Shaping a nanobody against Paenibacillus YukD

A glutamate stood out at this site on YukD, a type VII secretion system (Wss) protein from Paenibacillus. It carried its negative charge on a strand, beside a hydrophobic patch shared with a neighbouring helix.

Target sequence: MNYTVVTVIAMPSGKEFDLELPSDLPLQQLSPALLASVGDEIPEEAEPALRLSVSEYGLSWSDIDPGLTLQEAGVVDGMFMRVERV

Starting nanobody, 125 residues: QVQLVESGGGLVQAGGSLRLSCAASGRTSSINKMGWFRQAPGKEREFVAAIRWSDGETYYADSVKGRFTISRDNAKNTVYLQMNSLKPEDTAVYYCAATTGFPLRPSSEEKYDYWGQGTQVTVSS

Here is the predicted structure of the unmutated complex.
């Protein structure tokens, strides 16, 4: 399994977390672990719905389909990702 | 949820060895890393070792590298800490911990969601 190092920004708080995420799994499959990584609670849902966007430098953001993997979305080490529960 | 139960602690002479076990039960498929922390009297809890469940990547504190080995048994949902060449400064309560998240730094204890009760290790001089 391949991993990508990403700075994940929890929305709306704006808190930043350095994570090593599986790059070969659909992001929607990672959603409970993403929420666990950036929050104080463990989600009850198997795959909580998330709004996701990525950025190379934290300045310009592109929404991404949670059905994609990080590899498919072209996310590489050092990029930023915003995560918000919907 | 996840329950963690440690075993294997005890009294041992300096230079000796012990093997700690931590059995995980419950919703163990959500575990991404398991590790060991320790707390000596009057000190803050400190990182010892961790293992990434998916591929077995291991992480060690500098103070235990070369002496301690973390391993896993996938079939038993159990992690082990083999402690060799024990020193009096290894005396502590050892805690097993598990995270369901993806923290980059395995030493960040606040990122571990589940904790065992602890097992005492005492190393006599």
């Amino acid at each position: 399994m391949n991993y990508t190092v990403v700075t994940v920004i929890a929305m709306p708080s704006g808190k930043e977390f350095d994570l090593e995420l599986p790059s070969d799994l659909p992001l929607q499959q990672l959603s409970p672990a993403l929420l666990a990584s950036v929050g104080d609670e463990i989600p009850e849902e198997a795959e909580p719905a998330l709004r996701l966007s990525v950025s190379e430098y934290g300045l310009s953001w592109s929404d991404i389909d949670p059905g994609l993997t990080l590899q498919e979305a072209g996310v590489v080490d050092g990029m930023f990702m915003r995560v918000e529960r919907v | 949820q996840v329950q963690l139960v440690e075993s294997g602690g005890g009294l041992v002479q300096a230079g000796g060895s012990l093997r700690l076990s931590c059995a995980a039960s419950g919703r163990t498929s959500s575990i991404n890393k398991m590790g060991w922390f320790r707390q000596a009297p009057g000190k803050e809890r400190e990182f010892v070792a961790a293992i990434r469940w998916s591929d077995g990547e291991t992480y060690y504190a500098d103070s235990v590298k070369g002496r301690f080995t973390i391993s896993r048994d996938n079939a038993k949902n159990t992690v082990y800490l083999q402690m060799n060449s024990l020193k009096p400064e290894d005396t502590a309560v050892y805690y097993c911990a598990a995270t369901t998240g993806f923290p980059l730094r395995p030493s960040s204890e606040e990122k571990y969601d589940y904790w065992g009760q602890g097992t005492q290790v005492t190393v006599s001089s």

All structures were computed, and every gain or loss in binding reflects a structure prediction model's assessment of the interface, not a measurement. Numbering runs sequentially along each chain, without an antibody numbering scheme.

That glutamate, the target's Glu20, formed salt bridges with the binder's Lys33 in CDR1 and Arg52 in CDR2, and a hydrogen bond with its Tyr59. From CDR3, Phe102 and Leu104 made backbone hydrogen bonds to the same target strand. Each design was built from, and compared with, the best one so far, called the reference.

The first design combined T100N and F102L in CDR3 and gave a predicted loss. Thr100 had only grazed the target's Ala33 and Ala36, whereas Phe102 had rested against its Leu21, Pro22, Leu30 and Ala33. The variant could not be placed with confidence, so its contacts were unknown. Leucine may have covered that patch less well than a ring, although the asparagine could also have contributed.

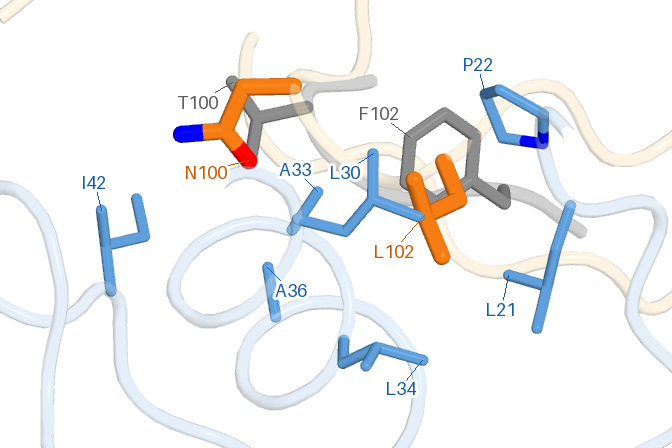
F102L and T100N laid onto the earlier pose near Leu21, Pro22, Leu30 and Ala33, with old side chains gray, new ones orange and target residues blue. In every panel, a dashed line is a polar contact in that particular model; the text counts only contacts that most of the models share.

L104A, also in CDR3, brought a predicted loss. Leu104 had lain against the target's Val5, Asp18 and Leu19, with its backbone bonded to that of Asp18. No reliable pose emerged with alanine. Since alanine can make the same backbone bond, the missing hydrophobic bulk was the likely cause.

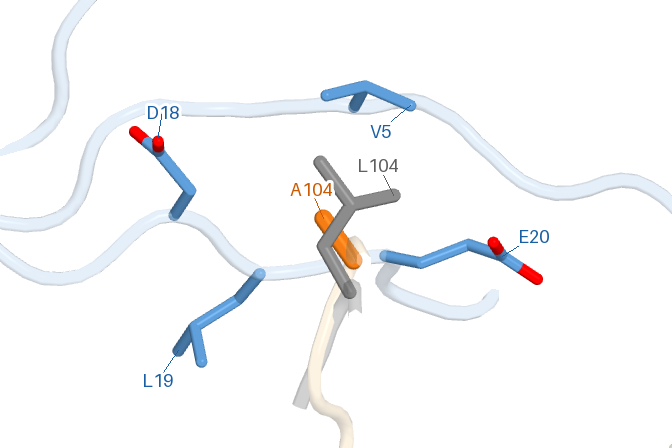
L104A beside the target's Val5, Asp18, Leu19 and Glu20.

Pairing N32F in CDR1 with G101N in CDR3 led to a predicted loss. Asn32 had brushed the target's Ala33, and Gly101 had skimmed the helix at Ala33, Ala36 and Ser37. The new complex was too uncertain to read. A side chain in place of glycine might have crowded the helix or strained the loop, but this design could not separate the two changes.

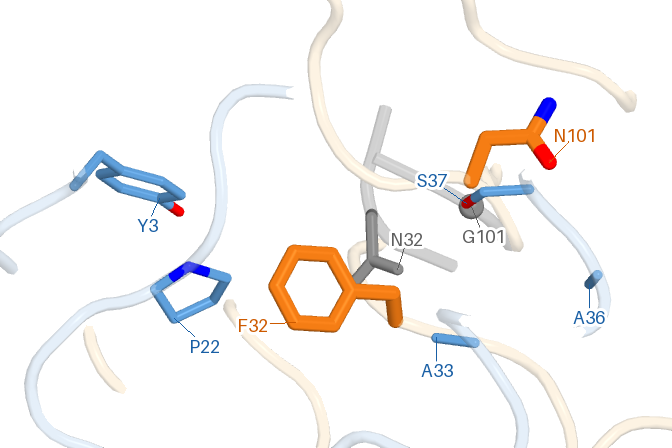
N32F and G101N with the target's Tyr3, Pro22, Ala33, Ala36 and Ser37.

With R52Y and L104F, the prediction was a loss. Arg52 had leaned on the target's Tyr3 while pairing with Glu20, and Leu104 had fitted against the strands. Tyrosine gave up the positive charge, and phenylalanine brought a broader, stiffer shape. Either could explain why no convincing pose appeared.

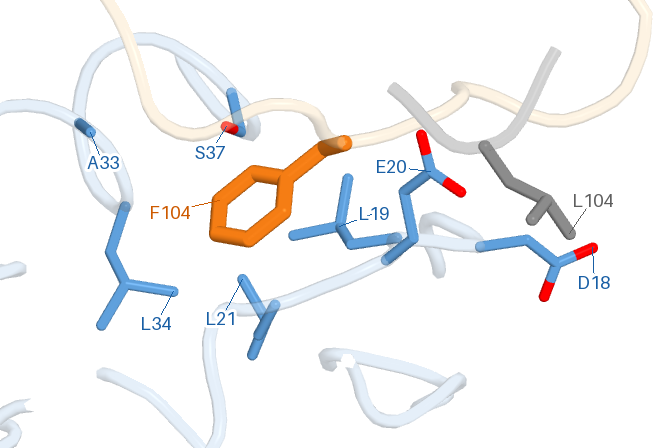
L104F laid onto the earlier pose near the target's Asp18, Leu19 and Glu20.

P103H and R105Y, both in CDR3, produced a predicted gain. Pro103 had made only glancing contact with the target strand, but His103 settled against the target's Leu19 and Ser37 and hydrogen-bonded to the Ser37 backbone. Tyr105 lightly touched the target's Asp18, where arginine had found no lasting partner. The binder's Phe102 also reached Leu19 and Leu34, suggesting a better seated loop. Neither change was tested alone, and both passed into the new reference.

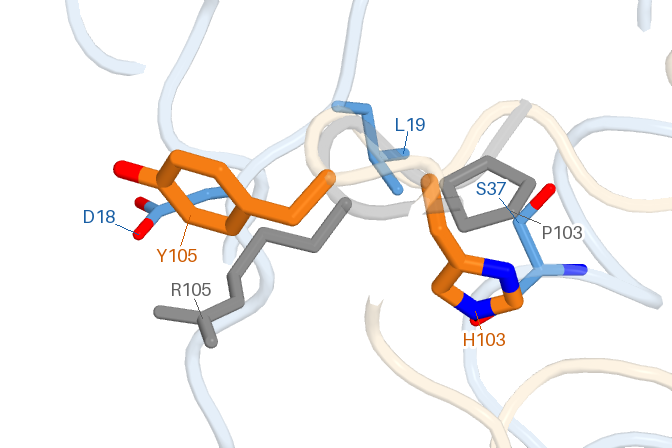
P103H and R105Y beside the target's Asp18, Leu19 and Ser37.

Combining F102I with Y105F resulted in a large predicted loss. Phe102 had spanned the patch from the target's Leu19 to Leu34, while Tyr105 had only brushed Asp18. The variant had no dependable pose. Replacing a well embedded ring with a smaller, branched side chain seemed the likelier cause, though the lost hydroxyl at 105 could not be excluded.

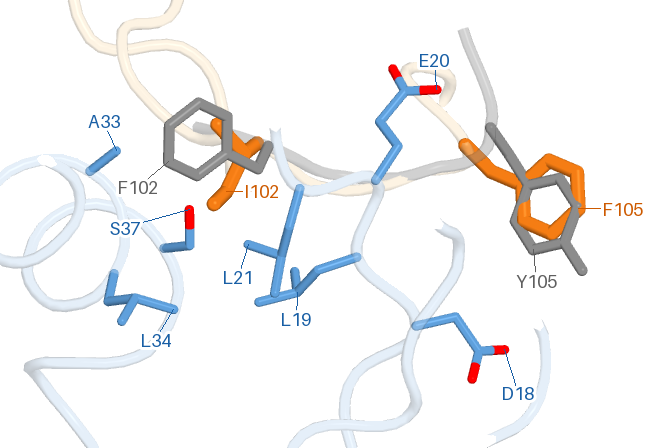
F102I and Y105F with the target's Asp18, Leu19, Leu21, Ala33 and Leu34.

N32Y with K111A left predicted binding essentially unchanged. Where Asn32 had just reached the target's Tyr3, Tyr32 lay against Tyr3 and Glu20 and hydrogen-bonded to the glutamate. Position 111 in CDR3 stayed clear of the target with either residue. The binder's Phe102 lost touch with the target's Leu19, which may have offset the added contacts. Neither change was kept.

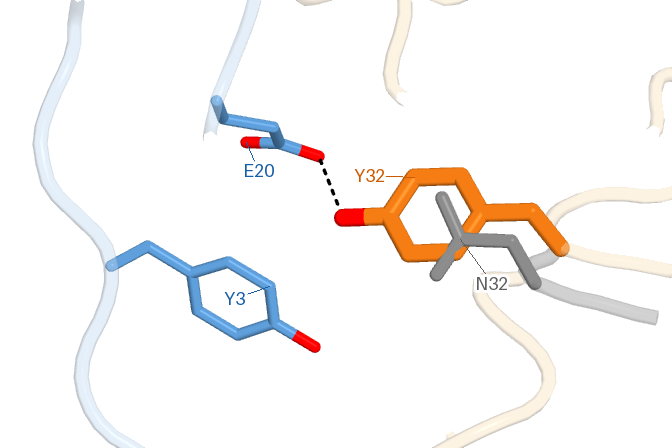
N32Y beside the target's Tyr3 and Glu20.

A design carrying only L104P showed a large predicted loss. Leu104 had contacted the target's Val5 and the stretch from Asp18 to Glu20, and the proline variant could not be positioned reliably. Proline lacks an amide hydrogen and restricts the backbone, so it probably disturbed the pairing with Asp18 as well as removing leucine's reach.

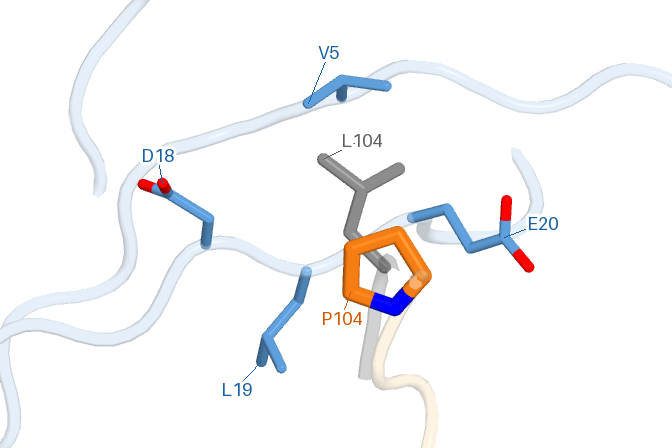
L104P with the target's Val5, Asp18, Leu19 and Glu20.

R52M and Y114N together also gave a large predicted loss, with no trustworthy pose. Methionine kept much of Arg52's length but could not form its salt bridge to the target's Glu20. Tyr114 in CDR3 had touched the target's Ile42 at the start but had no stable contact in this reference. That pointed toward the lost charge, although Tyr114 might have supported the loop.

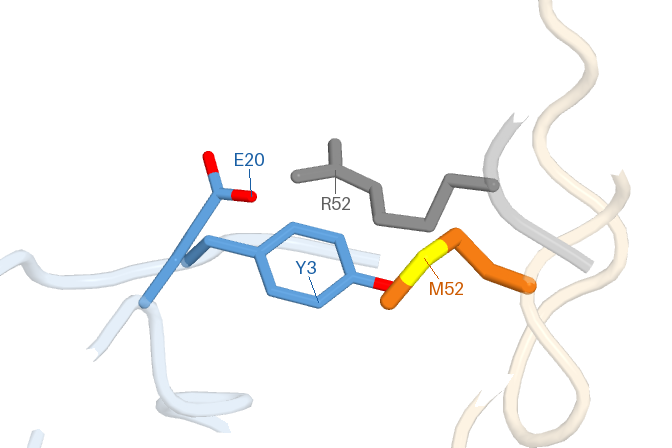
R52M beside the target's Tyr3 and Glu20.

For K33V alone, the predicted loss was large. Lys33 had formed a salt bridge with the target's Glu20, and without it the binder's placement became uncertain. Short and nonpolar, valine presumably could neither reach the carboxylate nor compensate for its charge.

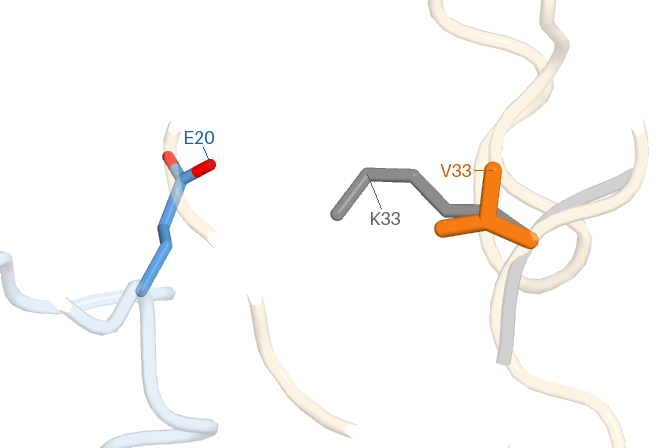
K33V with the target's Glu20.

Y59F in CDR2 registered a predicted loss. Tyr59 had hydrogen-bonded to the target's Glu20, whereas Phe59 made no persistent contact. Only a hydroxyl had been removed, so that group appeared useful in this reference.

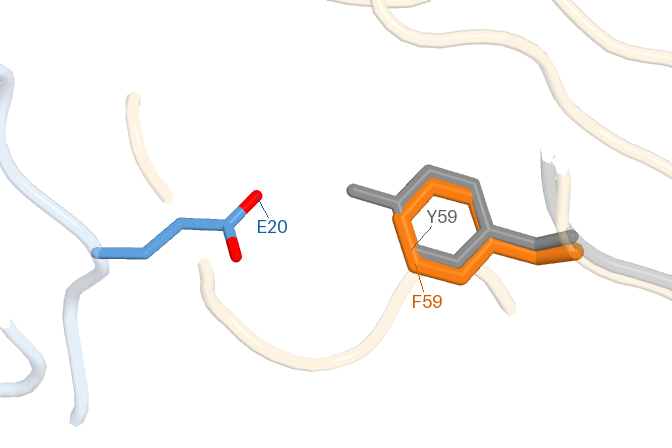
Y59F near the target's Glu20.

K33N came out as a large predicted loss and yielded no interpretable complex. Asparagine can donate hydrogen bonds, but it is neutral and shorter than the lysine that had paired with the target's Glu20. Taken with valine, this suggested that position 33 needed charge and reach, and that polarity alone was insufficient.

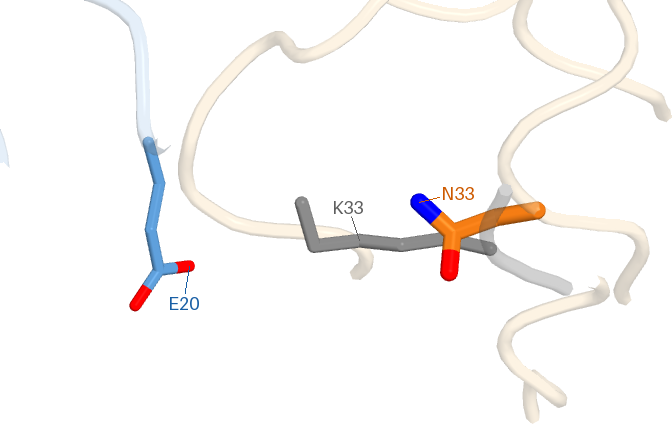
K33N with the target's Glu20.

G101K with F102S caused a large predicted loss, again leaving the pose unresolved. Gly101 had sat lightly against the target's Ser37, and Phe102 had covered the hydrophobic patch. Lysine may have been too bulky beside the helix, and serine was probably too small and polar for the patch. Their separate effects remained unknown.

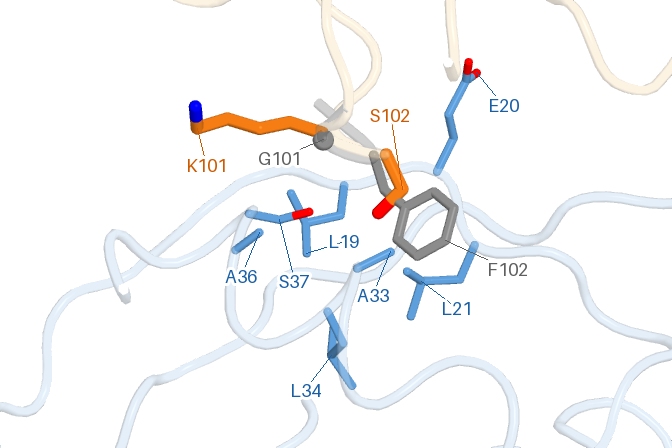
F102S and G101K laid onto the earlier pose near the target's Leu19, Leu21, Ala33, Leu34 and Ser37.

When S54F in CDR2 accompanied H103M, a large predicted loss followed. Ser54 had hydrogen-bonded to the target's Tyr3, and His103 to the backbone of its Ser37. Neither replacement side chain could reproduce those bonds. With no credible pose to inspect, the loss could not be assigned to either change, or to lost bonds rather than poor fit.

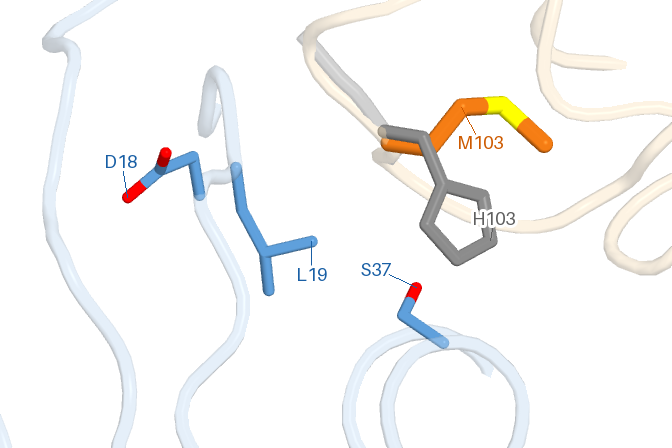
H103M beside the target's Asp18, Leu19 and Ser37.

S54H and F102Y yielded a predicted gain. His54 rested against the target's Met1 in place of serine's bond to Tyr3, so that bond was apparently dispensable. Tyr102 retained phenylalanine's hydrophobic contacts and its backbone-mediated bonds with the target's Glu20 and Ser37, and no new bond was seen for its hydroxyl. The binder's Tyr105 also closed in on Asp18. The contacts did not reveal which change helped, and both entered the reference.

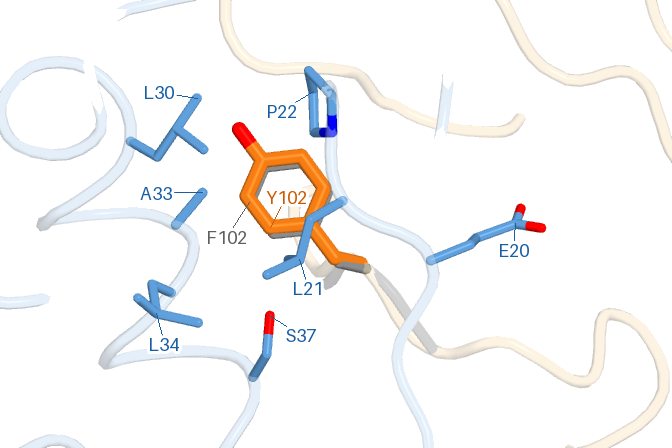
F102Y among the target's Glu20, Leu21, Pro22, Leu30, Ala33, Leu34 and Ser37.

N32F on its own delivered a predicted gain and was carried forward. Asn32 had no consistent contact in this reference, while Phe32 lay against the target's Tyr3 and Glu20. The added packing seemed to outweigh the disappearance of the binder's Tyr59 hydrogen bond to Glu20. This cast suspicion on G101N in the earlier pairing, although the reference had since changed. Tyrosine had made similar contacts without a gain, but in another background and alongside K111A, so the two rings were never compared directly.

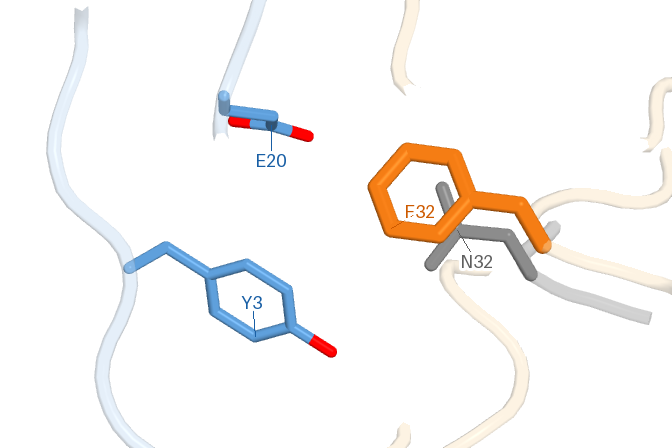
N32F beside the target's Tyr3 and Glu20.

R52L with Y105L gave a large predicted loss, and the binder could not be confidently located. Arg52 had contacted the target's Tyr3 and formed a salt bridge with Glu20, while Tyr105 had lain against its Asp18. Leucines offered neither the charge nor the ring. Every replacement of Arg52 had fared poorly, consistent with a need for its charge, but each had come with another change.

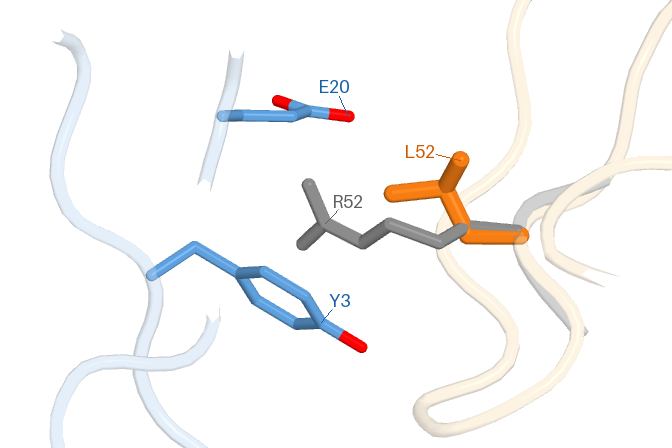
R52L laid onto the earlier pose beside the target's Tyr3 and Glu20.

The best design overall carried N32F, S54H, F102Y, P103H and R105Y. It showed a large predicted gain over the start, with a moderately confident modelled interface.

Final sequence: QVQLVESGGGLVQAGGSLRLSCAASGRTSSIFKMGWFRQAPGKEREFVAAIRWHDGETYYADSVKGRFTISRDNAKNTVYLQMNSLKPEDTAVYYCAATTGYHLYPSSEEKYDYWGQGTQVTVSS

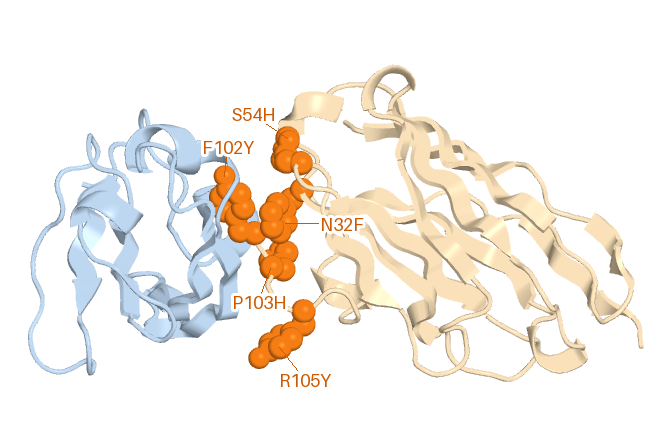
The whole final complex, with the target pale blue, the binder pale orange and side chains that differ from the start as orange spheres.

Taken together, the predictions favored positive charge around the target's Glu20. The evidence was firmest for the binder's Lys33, which was changed alone, and more circumstantial for Arg52. Tyr59's hydroxyl helped in one reference, though its bond was absent from the final model. Phenylalanine at binder position 32 added useful packing against the target's Tyr3 and Glu20.

In CDR3, the predictions favored an aromatic ring at 102 over the target's Leu21, Pro22, Leu30, Ala33 and Leu34, and leucine at 104 against its Val5 and Leu19, with both backbones free to pair with the target strand. His103 by the target's Ser37 and Tyr105 by its Asp18 were favored as a pair. The changes to avoid, on these predictions, were neutral residues at 33 and alanine or proline at 104. Less certainly, because they were tested only in combination, they also included removing the charge at 52, adding a side chain at 101 and giving up the ring at 102.